# Fitting a minibinder to somatomedin-B and thrombospondin type-1 domain-containing protein

A tryptophan on a long loop is the landmark of this site on our target, somatomedin-B and thrombospondin type-1 domain-containing protein. Its partner is a 77-residue minibinder. Every complex here is a computed model, and every binding outcome a prediction rather than a measurement.

Target sequence: MRTLWMALCALAHLWPGALGGCAEAGRCCPGRDPACFARGWRLDRVYGTCFCDQACRLTGDCCFDYARACPVPAFITTSAFNKERTRQAASPQWSTHTEDAGYCMEFKTESLTPHCALENRPLTRWMQYLREGYTVCVDCQPPAMNSVSLRCSGDGLDSDGNQTLHWQAIGNPRCQGTWKKVRRVDHCSCPAVHSFIFI

Starting binder: GSRKLRRYYERLDSDEELEEFIKEFDLTLLREGDDFAVYAMIDPDDPDDYYNFIVYKEYNSDGTITYIVSYKMLEDE

Folding the sequences together gives this model.
């Protein structure tokens, strides 16, 4: 009887609101912000002060619920722009192999901020090719993968295809949007132009 | 023949090797994050014609840093 009573009391404070964390504090902060903290459990099972800024992933002091409470967009860029022309690449003496590992994700773009269309500088103009209604191909390669999951962050593989996924363009954080998963492609063959890569 | 973008990785084991790589490809730094940087090899005659080189940092168990450079280049097929 006492053991069951103590177990029920212990379970009472395991409810989401009783555990603390980023969702309860209503905090999610970009970048490094040492003031962006809450009380709660950390993933290393230490109760106390835990953090809700993006840098907490590097310092290892995120609140237990950081990943769910503070969804991180997929970060993308382009591999090459306007490379329909044939040009001899620089010497391959630095590389001994082509990469055929990894996968691609196809997404259908639902919405995006107008900032993407306003990028008119040569090295950021690729953002204009992020358009509503387009199906885009995004390349996930081993260097961009999480070392444990072996997946690129924000790839949406856990999605059933109806979940809205968030993305942000490297080079302009105001260029961001949403898309839905179409499919995964294991032997990636994204087009040379108007294709993207996970960071 | 036809041309196709092929993907390459380079493993660079020191800051000096990274600096040599940047010089050899004449790379311009576009953006730097905490554990990555984006460079471009830009056609000097057409700034809309470039390749991106993504440089990742890997922290080794002995405390040293290895740089992994990911990029694509056109090659004959």
């Amino acid at each position: 009887m006492r053991t069951l009573w103590m177990a029920l009391c212990a379970l009472a404070h395991l409810w989401p609101g009783a555990l603390g964390g980023c969702a309860e504090a209503g905090r999610c902060c970009p970048g490094r912000d040492p003031a962006c903290f809450a009380r709660g459990w950390r993933l290393d099972r230490v109760y106390g002060t835990c953090f809700c800024d993006q840098a907490c992933r590097l310092t290892g002091d995120c609140c237990f619920d950081y990943a769910r409470a503070c969804p991180v967009p997929a970060f993308i860029t382009t591999s090459a722009f306007n490379k329909e022309r044939t040009r001899q690449a620089a010497s391959p003496q630095w590389s001994t192999h082509t990469e055929d590992a990894g996968y691609c994700m196809e997404f259908k773009t639902e919405s995006l901020t107008p900032h993407c269309a306003l990028e008119n500088r040569p090295l950021t103009r690729w953002m204009q090719y992020l358009r509503e209604g387009y199906t885009v191909c995004v390349d996930c390669q081993p260097p961009a993968m999480n070392s444990v999951s072996l997946r690129c962050s924000g790839d949406g593989l856990d999605s059933d295809g109806n979940q809205t996924l968030h993305w942000q363009a490297i080079g302009n954080p105001r260029c961001q949007g949403t898309w839905k998963k179409v499919r995964r492609v294991d032997h990636c063959s994204c087009p040379a132009v108007h294709s993207f890569i996970f960071i | 023949g036809s041309r196709k973008l092929r993907r390459y990785y380079e493993r660079l084991d020191s800051d000096e090797e990274l600096e040599e790589f940047i010089k050899e490809f004449d790379l311009t730094l576009l953006r730097e994050g905490d554990d990555f940087a984006v460079y471009a090899m830009i056609d000097p005659d057409d700034p809309d014609d470039y390749y991106n080189f993504i440089v990742y940092k890997e922290y080794n168990s002995d405390g040293t840093i290895t740089y992994i450079v990911s990029y694509k280049m056109l090659e004959d097929e």

That tryptophan, target W94, lies against the binder's helix and first strand. Other binder strands meet target L123, D139, P143, I170 and I199. Edits always name binder residues, and each variant is compared with the baseline, the best design so far.

## 1. D43L/K72L

What happens when leucines replace a loop aspartate and a strand 5 lysine?

Result: Predicted affinity is lower, so the baseline stays. Binder D43 rests against target R87, while binder K72 touches target S79 and forms a salt bridge with D139. Leucine cannot pair with a charge, a plausible cost, but the variant cannot be placed reliably and neither edit is tested alone.

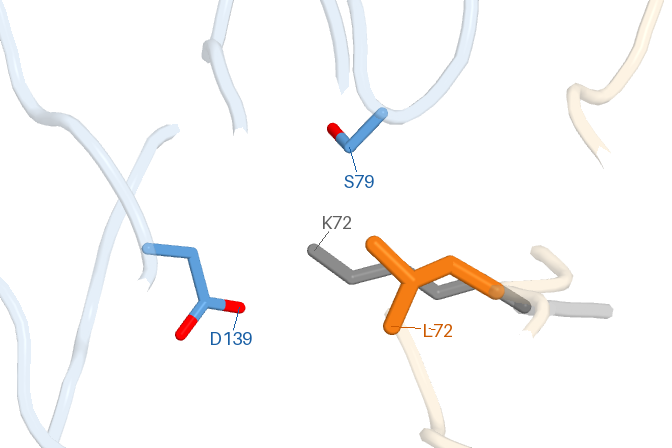
K72L near target S79 and D139, with the old side chain gray, the new one orange and target residues blue. Dashes in these pictures mark polar contacts in a single prediction; the discussion ignores those that don't recur across predictions.

## 2. Y50L/M73G

How do smaller residues fare on strands 4 and 5?

Result: The pair lowers predicted affinity and is dropped. Binder Y50 lies against target F81 and L123 and hydrogen-bonds to their backbones; binder M73 meets target A89. The new arrangement is uncertain, though either edit could remove useful nonpolar surface.

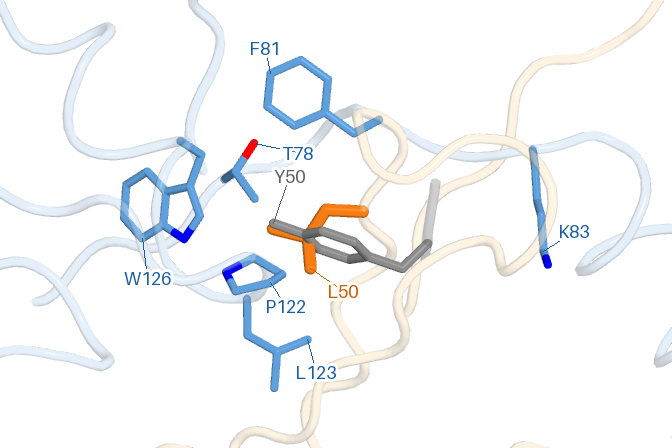
Y50L beside target F81, P122 and L123.

## 3. F25Y/M73R

What if the helix gains a hydroxyl and strand 5 a positive charge?

Result: Predicted affinity is much lower, and the baseline stands. Binder F25 contacts target A90 and W94, close to where binder M73 meets target A89. This nonpolar patch may tolerate polar groups poorly, but there is no dependable model of the variant to confirm it.

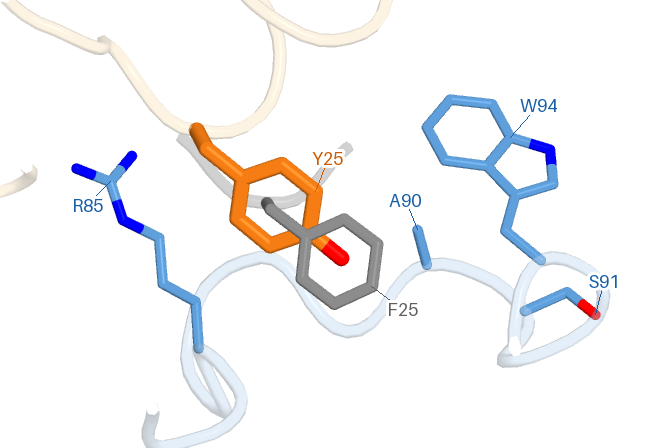
F25Y near target A90, S91 and W94.

## 4. L74R

Does arginine suit this strand 5 position?

Result: With lower predicted affinity, the edit is set aside. Binder L74 leans on target T86. The arginine's placement is unresolved; losing leucine's compact nonpolar contact may be the cost.

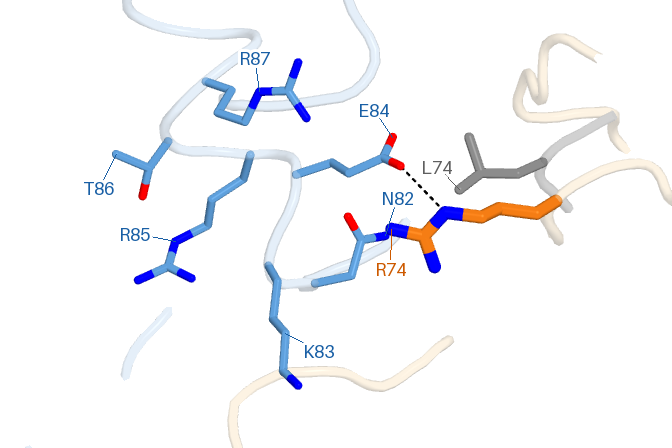
L74R alongside target E84, T86 and R87.

## 5. D49E/N52I

What comes of a longer loop acid and a nonpolar residue on strand 4?

Result: Predicted affinity is about the same, and neither edit is kept. Binder position 49 trades a salt bridge with target R85 for contact with N82. Binder I52 still touches target T78 but lacks asparagine's hydrogen bonds to T78 and S79. The binder also shifts, bringing its V38 against target I170, which may offset some losses.

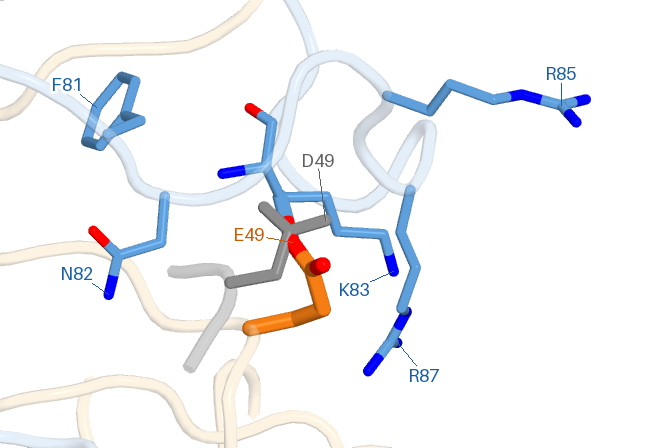
D49E near target N82, K83 and R85.

## 6. L74E

How does a negative charge fare at position 74?

Result: This variant has lower predicted affinity, leaving the baseline unchanged. Its binding geometry is uncertain. Since both charges fall short of leucine, loss of nonpolar contact with target T86 seems a likelier cause than the sign of the charge.

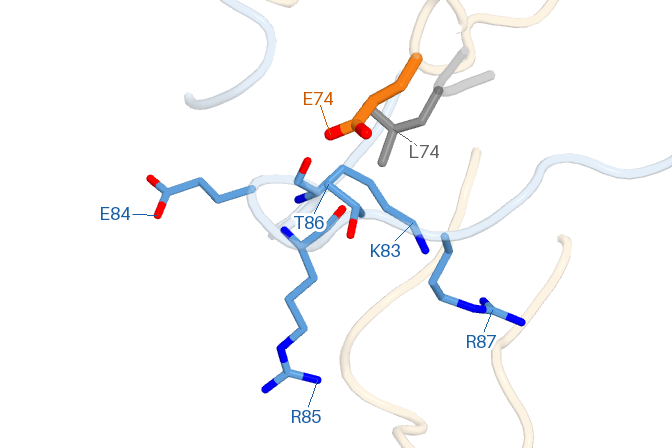
L74E, laid onto the earlier design's pose, near target E84, T86 and R87.

## 7. Y71L

What follows when leucine replaces a strand 5 tyrosine?

Result: Predicted affinity is far lower, so tyrosine stays. Binder Y71 only grazes target S95, and the variant has no trustworthy placement, so contacts do not explain the drop. The ring might support the binder's own fold.

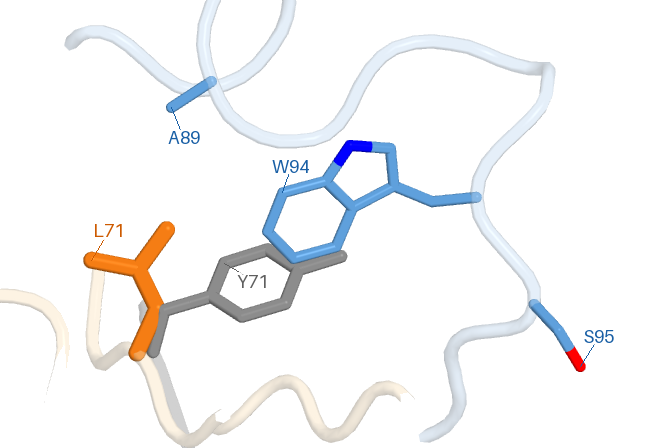
Y71L near target A89, W94 and S95.

## 8. R7K/E10V

On strand 1, what is the effect of exchanging one base for another and an acid for valine?

Result: Predicted affinity is much higher, and this variant becomes the baseline. Binder K7 keeps the salt bridge to target D139 but loses contact with Q141. Binder V10 gives up a hydrogen bond to the target's S95 backbone, stays against W94 and adds T96. Target Q141 now hydrogen-bonds to binder S70 instead of Y9.

Valine favors strands and offers a nonpolar surface to the tryptophan, which may help, although the gain belongs to the pair.

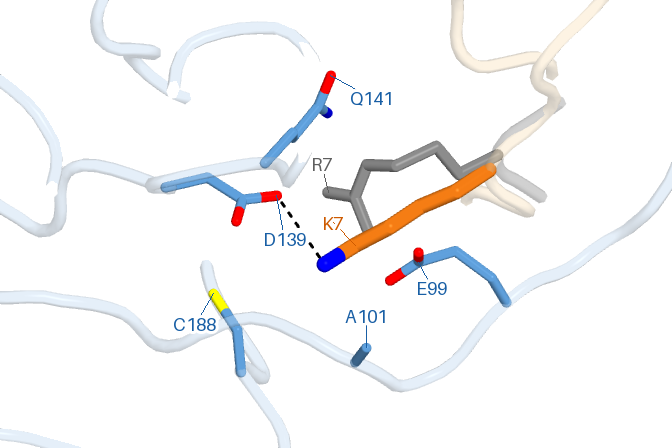
R7K near target E99, D139 and Q141.

## 9. R31Y

Does tyrosine or arginine better suit this spot on strand 2?

Result: Tyrosine gives higher predicted affinity and joins the baseline. Both residues contact target I170, but an aromatic ring probably complements that nonpolar side chain better. Hydrogen bonds also appear from binder Y9 to target Q141 and from binder E24 to target Q93.

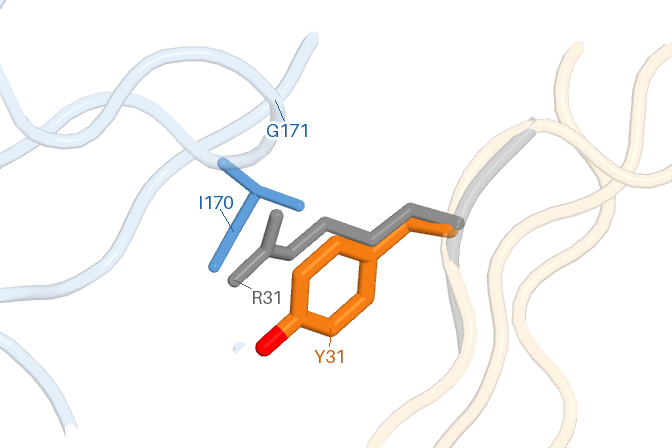
R31Y beside target I170 and G171.

## 10. I54H

What does histidine do in place of a strand 4 isoleucine?

Result: It sharply lowers predicted affinity and is discarded. Binder I54 nestles against target I199, whereas H54 hydrogen-bonds to target S195. Hydrogen bonds from binder E24 and N52 to target Q93 and T77, respectively, also disappear. The new polar contact apparently cannot repay these losses.

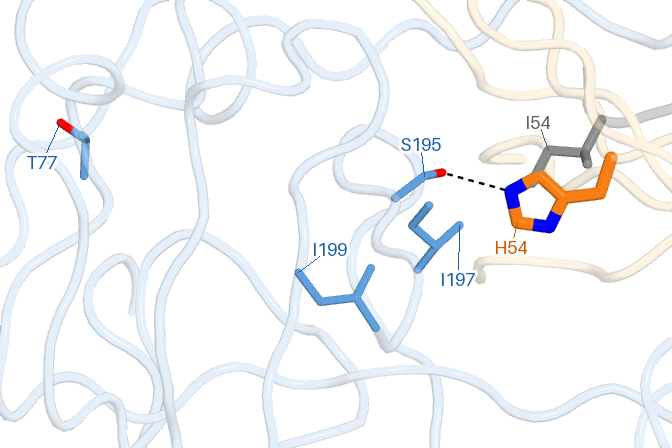
I54H among target S195, I197 and I199.

## 11. K7T/D49G

What if strand 1 and the loop each give up a charge?

Result: Predicted affinity hardly moves, and the baseline holds. Salt bridges from binder K7 to target D139 and from binder D49 to target K83 vanish. Binder T7 meets target Q141, while G49 only skims the target. New contacts, including binder A40 with target L123, may compensate.

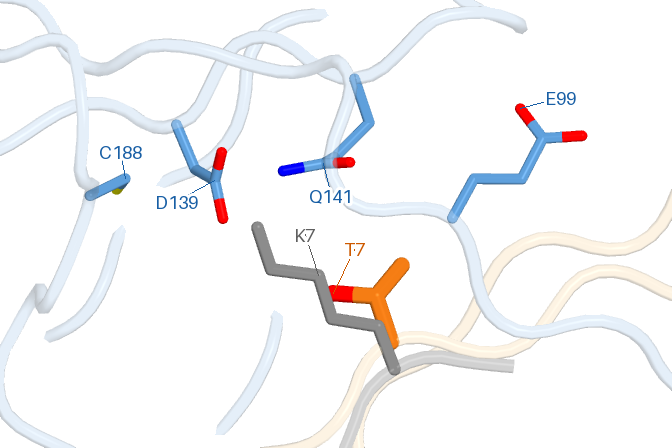
K7T near target D139 and Q141.

## 12. R6K/A40R

How does the binder respond to lysine on strand 1 and arginine on strand 3?

Result: Much lower predicted affinity rules the pair out. Binder R6 has no consistent target partner, and binder A40 just brushes target L123. A bulky, charged arginine could crowd that leucine, but the complex is too uncertain to tell, and neither edit is isolated.

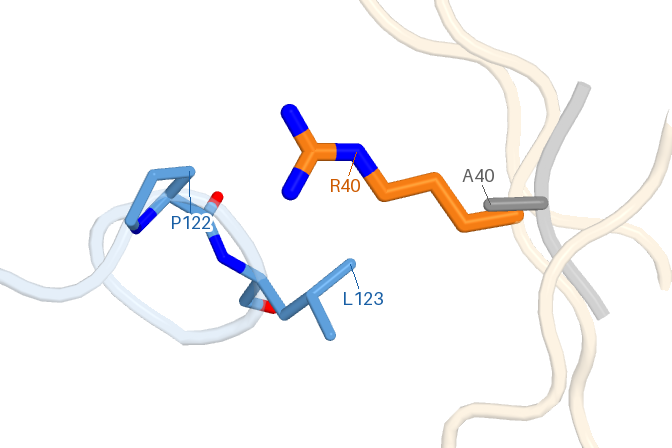
A40R beside target P122 and L123.

## 13. E20M

Does replacing a helix glutamate with methionine matter?

Result: Predicted affinity is essentially unchanged, so glutamate remains. Either side chain lies against target W94, suggesting that this contact does not depend on charge. Contacts gained elsewhere, such as binder D76 with target T86, bring no clear benefit.

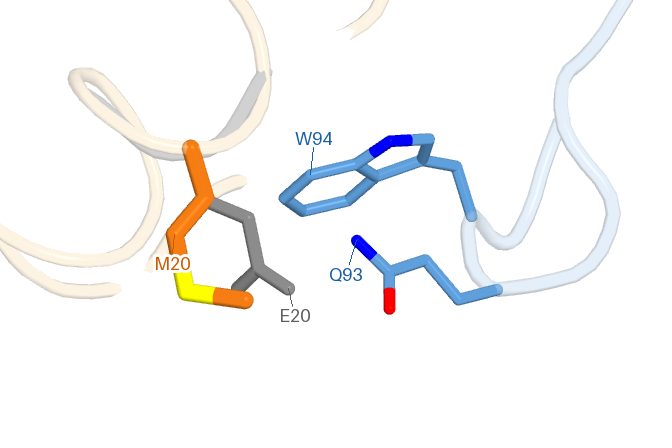
E20M beside target Q93 and W94.

## 14. Y51I/E58K

What happens when strand 4 loses a ring and reverses a charge?

Result: Predicted affinity is higher, and both edits enter the baseline. Binder Y51 contacts target A80 and K83 and hydrogen-bonds to the R87 backbone; I51 scarcely reaches the target. Binder K58, unlike E58, settles against target P143 and hydrogen-bonds to its backbone. Binder K7 also gains a salt bridge to target D100.

Lysine can donate a hydrogen bond to a backbone carbonyl, which may outweigh the lost contacts, but the edits' separate effects are unknown.

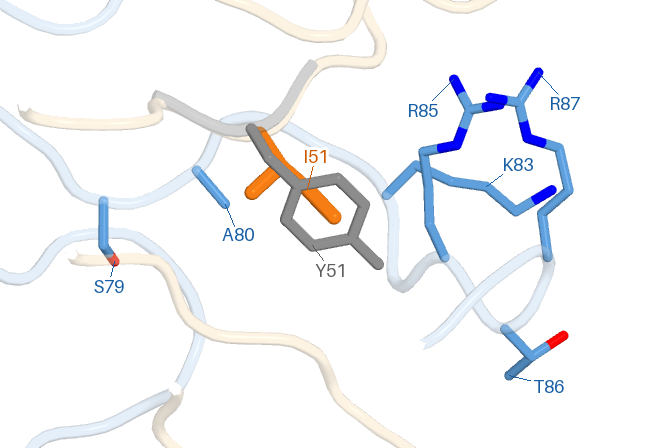
Y51I near target A80, K83 and R87.

## 15. D49E/Y56F

What comes of lengthening the loop acid while removing a strand 4 hydroxyl?

Result: The variant roughly matches the baseline in predicted affinity and is not adopted. Binder F56 keeps tyrosine's contacts with target P143 and A144, suggesting that the ring is what counts. Binder E49 forms a salt bridge with target K83, which D49 merely touches in this comparison, without evident gain.

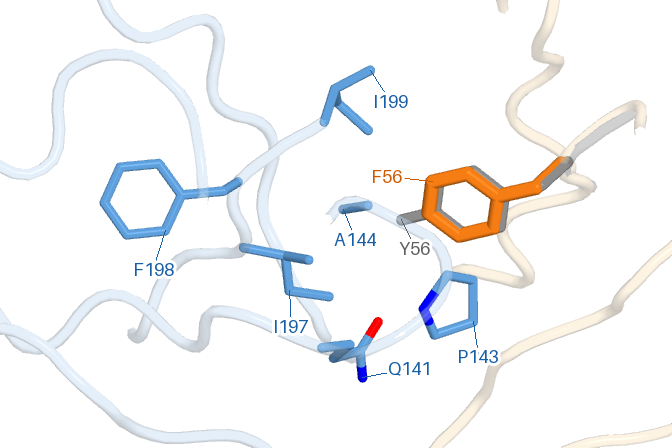
Y56F beside target P143 and A144.

## What this target wants

The best design carries R7K/E10V/R31Y/Y51I/E58K. Its predicted affinity is much higher than the starting binder's, and its interface is modeled with confidence.

Final binder: GSRKLRKYYVRLDSDEELEEFIKEFDLTLLYEGDDFAVYAMIDPDDPDDYINFIVYKKYNSDGTITYIVSYKMLEDE

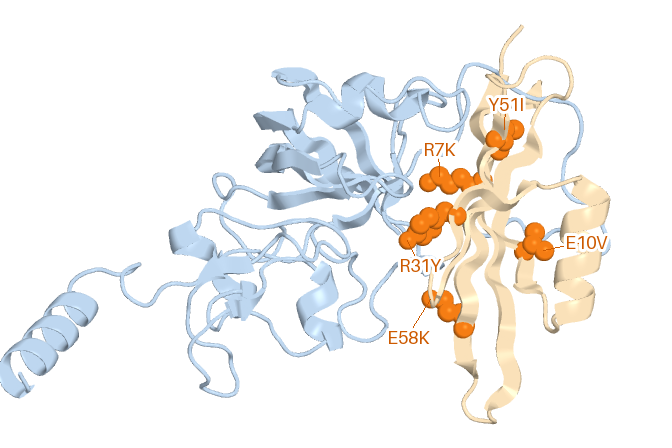
The final complex, with the target pale blue, the binder pale orange and side chains that differ from the start as orange spheres.

The predictions favor nonpolar cover for the target's nonpolar patches: binder V10, L12 and F21 around target W94, binder Y31 and F36 on target I170, and binder I54 against target I197 and I199. Aromatic rings also sit at binder position 25 by target A90, position 50 by target F81 and L123, and position 56 by target P143.

The favored design has lysines at binder positions 7 and 72 near target D139, and at 58 by the target's P143 backbone, though the evidence for each comes from paired edits. Binder positions 20 and 49 appear tolerant.

The predictions argue against histidine at binder position 54, either charge at 74, and leucine in place of Y71, despite that ring's faint contact. Paired edits also suggest caution about shrinking Y50, replacing M73 or putting arginine at position 40.